Scientist: The target is an antibiotic biosynthesis monooxygenase from Pseudomonas, or possibly one domain of it. The site is a helix and a neighbouring strand, joined by a loop. The binder is a nanobody, and both chains are numbered sequentially.

Target: MSINAVSTLEIEWTKGIDAELAVGIRNSVAELQCLQGCHSYTLTESAGQSHRWLLSGYWLSEEAMDRHFASVAIEMLLISIGNSAAAVRFGSFSRRLGEQHGTR

Starting nanobody: QVQLVETGGGLVQAGGSLRLSCAASGNIEKIFAMGWYRQAPGKQRELVAAILSSGRTIYADSVQGRFTISRDNAKNAVYLQMNSLTPEDTAVYFCNAIIFRRNPNPEVYFYWGQGTQVTVSS

Predicted starting complex, target first:
Amino acid sequence: MSINAVSTLEIEWTKGIDAELAVGIRNSVAELQCLQGCHSYTLTESAGQSHRWLLSGYWLSEEAMDRHFASVAIEMLLISIGNSAAAVRFGSFSRRLGEQHGTR
Amino acid sequence: QVQLVETGGGLVQAGGSLRLSCAASGNIEKIFAMGWYRQAPGKQRELVAAILSSGRTIYADSVQGRFTISRDNAKNAVYLQMNSLTPEDTAVYFCNAIIFRRNPNPEVYFYWGQGTQVTVSS
């Protein structure tokens, strides 16, 4: 099976992230990894910009990626960061030459 | 622009009840969640209750069984029924909405009301 779609959630924080919130976000990533059609889900921090984190999902299909944006797991993540986040930018990318969905 | 309008705060004796209301208006494409946070003097703002677009509800342990969140989708409004109030419930209550907007970029924003004071006297 091959990866056919990539999702991104770029989180801009309003304040520093404590250890308890960081654990909660990692637990959310673990839940997202279990969604149907998810190959992997990762968390990365911006080098040199500590107020930005990037969640990346790698999907077996565009349909699986699209469904995950409306999942309970995403809703729970958004609630959990509500005290600390300014915004979350969504991105979606598919396996096609030269095509980008207006993210970033 | 999105605006949240809160009503329903005030002074009440312990054991009493209050109902908070919050309506969202403006340029709204999708509401992921609406809910209530509270902040007592000298404390951090904490989640009290939220209702997700799926209909799932979330409550802080300290209010479970006493508080009920509900919504009116036609009005983009959320309500918090607060029963069996105690002085520990005294705080400024803030309505919160998690709202998707497509333009200029597909983003989710966290909107906050100005807060309404709830005071519970013994």

How do they meet?

Colleague: The nanobody's CDR1 and CDR2 lie against the helix, around target Glu75, Leu78 and Ile79. CDR3 follows the strand from Ala86 to Phe90, and the framework touches target Asn83. All structures and binding effects here are computed, not measured, and may be mistaken.

Scientist: Each round mutates the reference, our best design so far. What happens with A33L and F110Y?

Colleague: That is a far poorer predicted binder, with no reliable pose. In the reference, Ala33 in CDR1 touches target Ile79, while Phe110 in CDR3 nestles between helix and strand. This pair alone can't show which mutation is responsible.

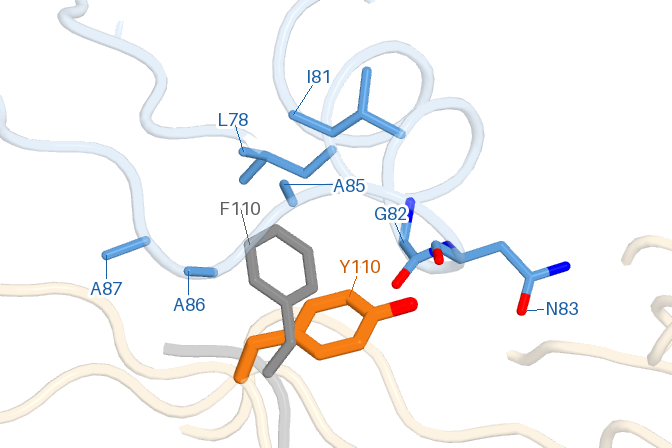
F110Y overlaid on the reference pose near target Leu78, Gly82 and Ala86, with the old side chain gray, the new one orange and target residues blue. Each close-up shows one of several predicted models, with close polar atoms joined by dashes; the description keeps to bonds found in a majority of the models.

Scientist: And A33L alone?

Colleague: It is also expected to be a far weaker binder. Leucine still touches target Ile79, but the nanobody's Ile98 loses that residue and its Phe100 loses target Phe90. The larger side chain probably crowds a spot sized for alanine.

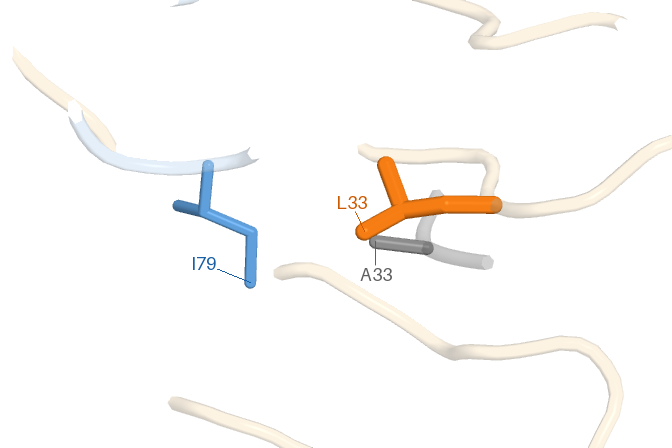
A33L beside target Ile79.

Scientist: What about A33L with P106N?

Colleague: Again, a far poorer predicted binder. Asn106 in CDR3 keeps proline's backbone hydrogen bond to target Phe90 and adds packing there, but the nanobody's Leu52 loses target Ile79. Leu33 is the likely culprit, given its effect alone.

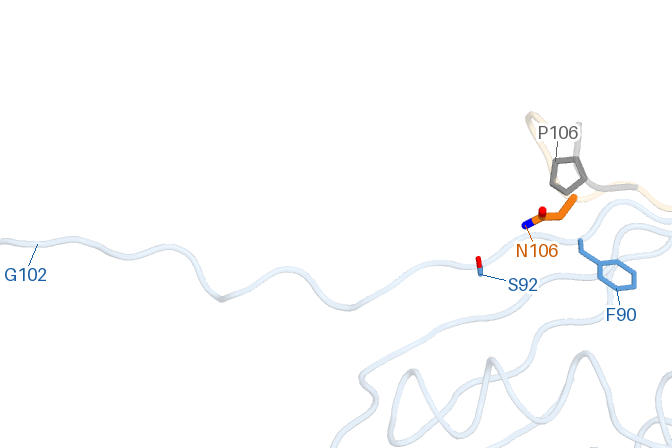
P106N near target Phe90 and Ser92.

Scientist: Suppose P106N comes with I58V.

Colleague: Predicted binding is about the same, so the starting design remains the reference. The shorter Val58 in CDR2 still reaches target Met76, and Asn106 retains the bond to target Phe90. Both substitutions seem to preserve what those positions supply.

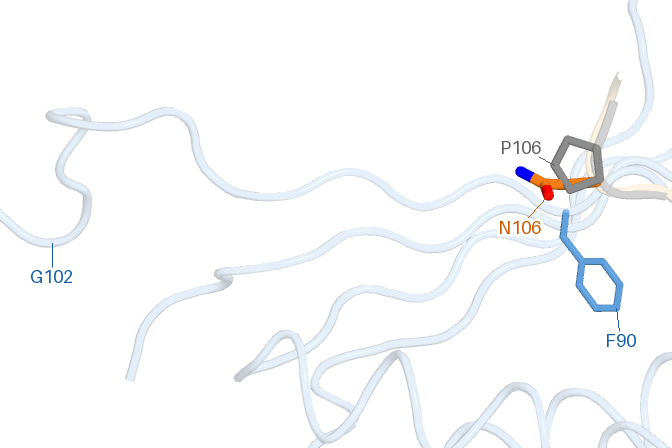
P106N near target Phe90 and Gly102.

Scientist: How do V108A and F110Y fare together?

Colleague: They make a better predicted binder, which becomes the reference. Ala108 gives up valine's contact with target Leu78 but keeps the backbone bond to Val88. Tyr110 hydrogen-bonds to the backbone of target Leu78, presumably through its hydroxyl, and pairs its own backbone with Ala86. Alanine may make room for that hydroxyl, though neither mutation can take the credit alone.

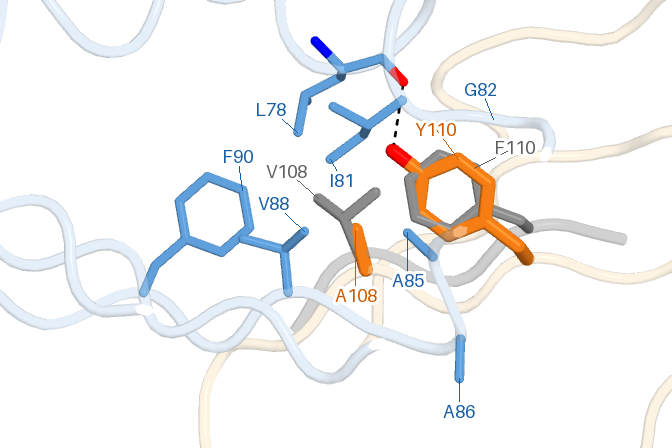
V108A and F110Y among target Leu78, Ala86, Val88 and Phe90.

Scientist: What does Y110A do?

Colleague: We expect a far weaker binder, and no dependable pose emerges. A methyl group can neither reach the backbone of target Leu78 nor cover Gly82, Ala85, Ala86 and Ala87 as tyrosine does. Those small residues apparently leave a hollow that needs filling.

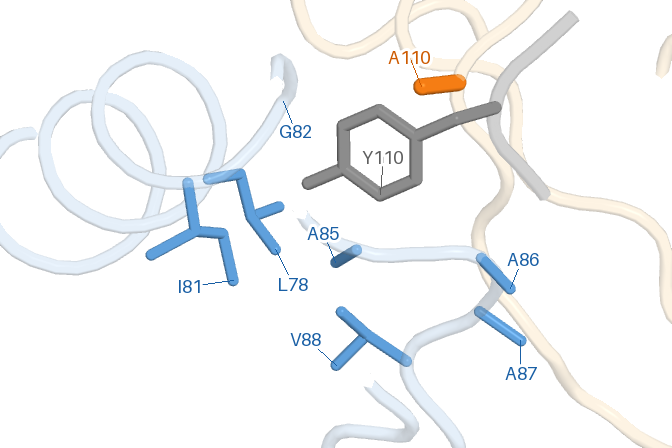
Y110A with target Leu78, Gly82 and Ala85 to Val88.

Scientist: And F32M, in CDR1?

Colleague: That is an equally good predicted binder, or nearly so, and the reference stays. Methionine rests against target Leu78 as phenylalanine does, suggesting that this contact needs hydrophobic bulk but not necessarily a ring.

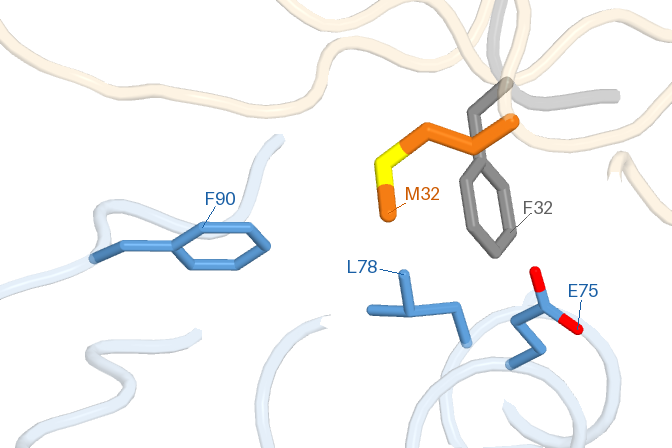
F32M near target Glu75, Leu78 and Phe90.

Scientist: What about I58E with Y110W?

Colleague: Expected binding hardly changes, and neither is kept. Trp110 still hydrogen-bonds to the backbone of target Leu78 and adds packing on Ile81 and Val88, but loses the backbone bond to Ala86. Glu58 keeps target Met76 and loses Ile79. The hollow seems to accept a larger ring, though gains and losses could be cancelling.

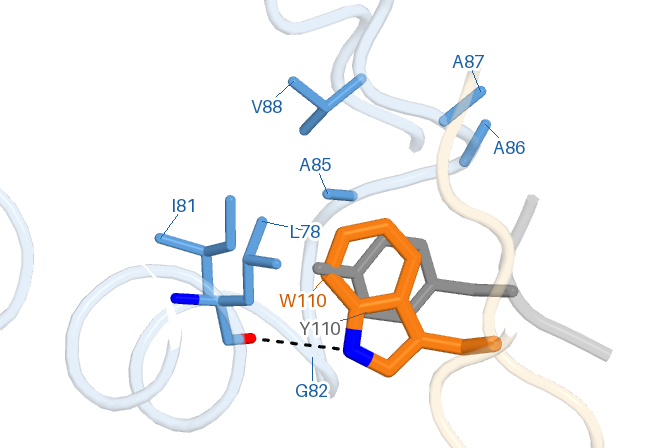
Y110W among target Leu78, Ile81, Ala86 and Val88.

Scientist: Take I98Y and Y109W, both in CDR3.

Colleague: The result is a far poorer predicted binder that finds no convincing pose. In the reference, Ile98 sits against target Leu78 and Ile79, and Tyr109 against Ala87. Tyrosine may be too bulky beside the helix, but the tryptophan could also be responsible.

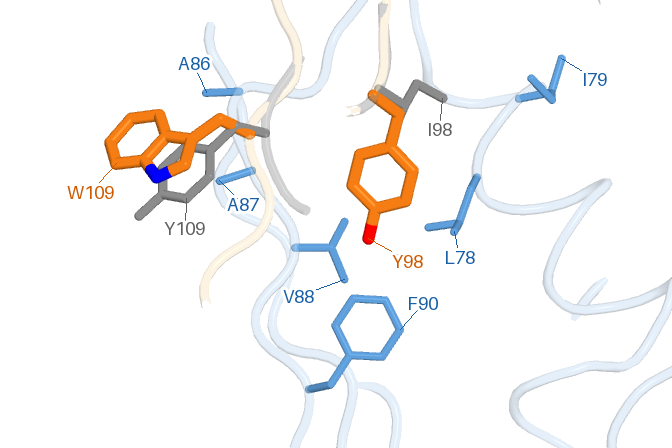
I98Y and Y109W overlaid on the reference pose near target Leu78, Ile79 and Ala87.

Scientist: How about N105D with A108G?

Colleague: This variant is expected to be a much weaker binder. Asp105 loses asparagine's contact with target Arg89, despite their opposite charges. Gly108 only grazes the strand, without alanine's backbone bond to target Val88. Glycine's flexibility may loosen the pairing, although the two effects aren't separated.

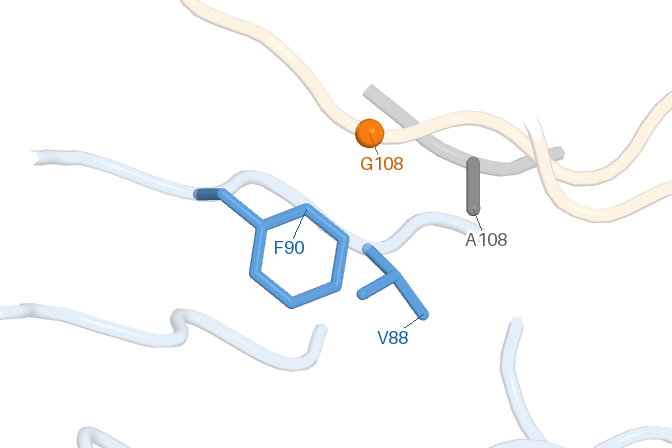
A108G beside target Val88 and Phe90.

Scientist: And K30S with P106N?

Colleague: That is a better predicted binder, and both carry forward. Position 30 in CDR1 makes no lasting target contact before or after, and position 106 keeps its backbone bond to target Phe90. Elsewhere, the nanobody's Arg56 gains packing on target Val72 and a salt bridge to Glu75. That may help, but the mutated residues' own contacts don't explain the gain.

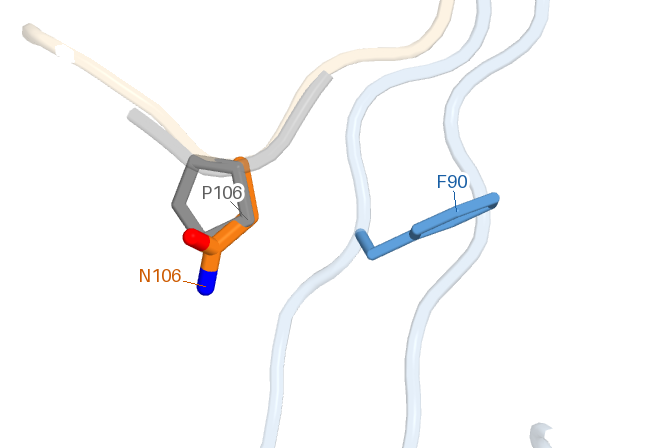
P106N beside target Phe90.

Scientist: What comes of I98L and F100V?

Colleague: A comparable predicted binder, so the reference holds. Ile98 now only brushes the helix, whereas Leu98 settles against target Leu78 and Val88. The smaller Val100 loses phenylalanine's contact with target Phe90. One hydrophobic contact may be replacing another.

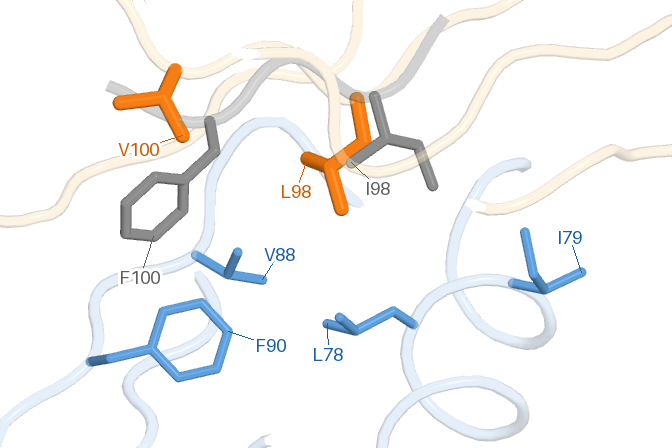
I98L and F100V near target Leu78, Val88 and Phe90.

Scientist: What about E107D with Y110K?

Colleague: Expect a far weaker binder, with no trustworthy pose. The reference's Glu107 forms a salt bridge with target Arg89, which the shorter aspartate might miss. Lysine would put a charge in the largely nonpolar hollow that Tyr110 fills. Either could be costly.

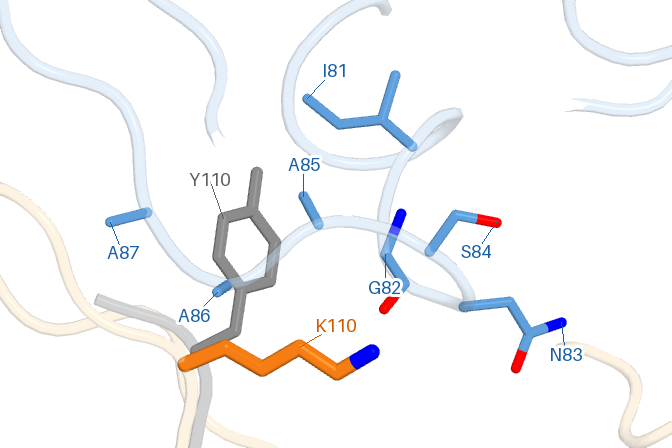
Y110K overlaid on the reference pose near target Ile81, Gly82 and Ala86.

Scientist: And Y109R on its own?

Colleague: It gives a better predicted binder and becomes the reference. Tyrosine lies against target Ala87, whereas arginine reaches target Glu12 on another strand and forms a salt bridge. That attraction apparently outweighs having the positive charge of target Arg89 nearby.

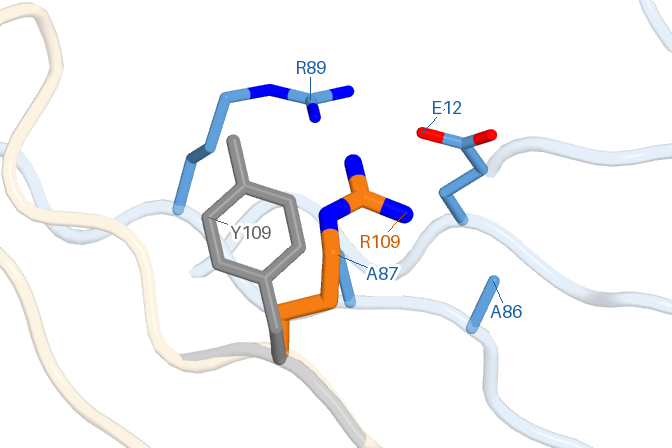
Y109R with target Glu12, Ala87 and Arg89.

Scientist: How does A108K with Y110F compare?

Colleague: It is expected to be a binder of similar strength, and isn't kept. Phe110 loses the hydrogen bond to target Leu78 but gains packing on Ile81 and Val88. Lys108 keeps the backbone bond to target Val88 and lies against Leu78 and Phe90, perhaps compensating with its long hydrocarbon stem. So neither a small residue at 108 nor the hydroxyl at 110 looks essential.

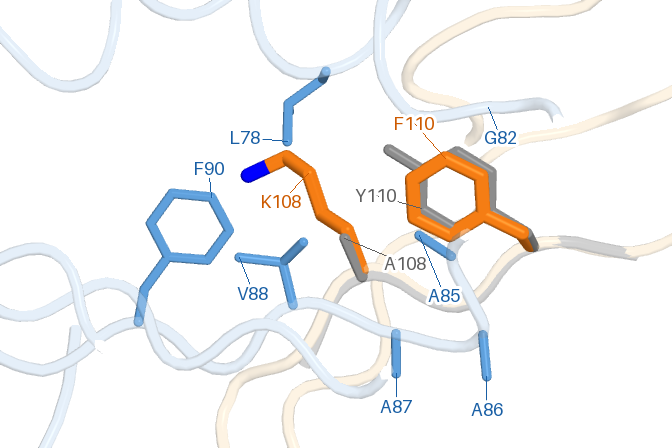
A108K and Y110F among target Leu78, Ala86, Val88 and Phe90.

Scientist: What does S54R do in CDR2?

Colleague: Predicted binding stays about level, and serine remains. Arginine replaces its hydrogen bond to target Glu75 with a salt bridge and touches Ala70, while the nanobody's Leu52 loses target Ile79. Since Arg56 already pairs with that glutamate, another positive charge may add little.

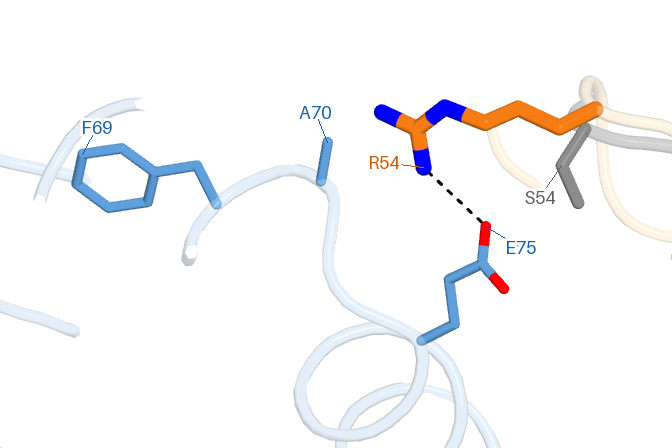
S54R near target Ala70 and Glu75.

Scientist: Which design comes out best overall?

Colleague: The one carrying K30S, P106N, V108A, Y109R and F110Y. It is a far better predicted binder than the start, with a confidently modelled interface.

Its sequence: QVQLVETGGGLVQAGGSLRLSCAASGNIESIFAMGWYRQAPGKQRELVAAILSSGRTIYADSVQGRFTISRDNAKNAVYLQMNSLTPEDTAVYFCNAIIFRRNPNNEARYYWGQGTQVTVSS

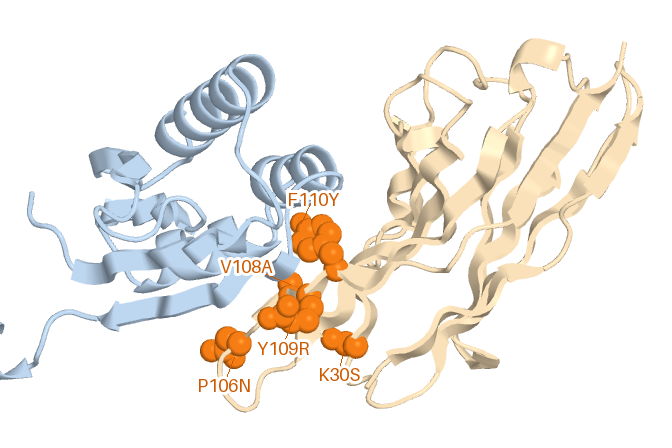
The whole final complex, with the target pale blue, the nanobody pale orange and side chains that differ from the start as orange spheres.

Scientist: So what does this target want from a binder?

Colleague: The predictions favor a CDR3 that pairs with the target strand, through backbone bonds from binder positions 106, 108 and 110 to Phe90, Val88 and Ala86. Position 110 wants an aromatic ring between helix and strand: tyrosine, or phenylalanine or tryptophan in the combinations tried. Position 108 accommodates alanine, valine or lysine.

They also favor matched charges, most clearly Arg109 facing target Glu12. The best design also pairs its Glu107 with target Arg89 and its Arg56 with Glu75, while its hydrophobic Phe32, Leu52 and Ile58 cover the helix around target Met76, Leu78 and Ile79.

The clearest things to avoid are enlarging the nanobody's Ala33 to leucine and trimming its ring at 110 to alanine. Glycine at 108, lysine at 110 and tyrosine at 98 are suspect too, though each appears only alongside another mutation.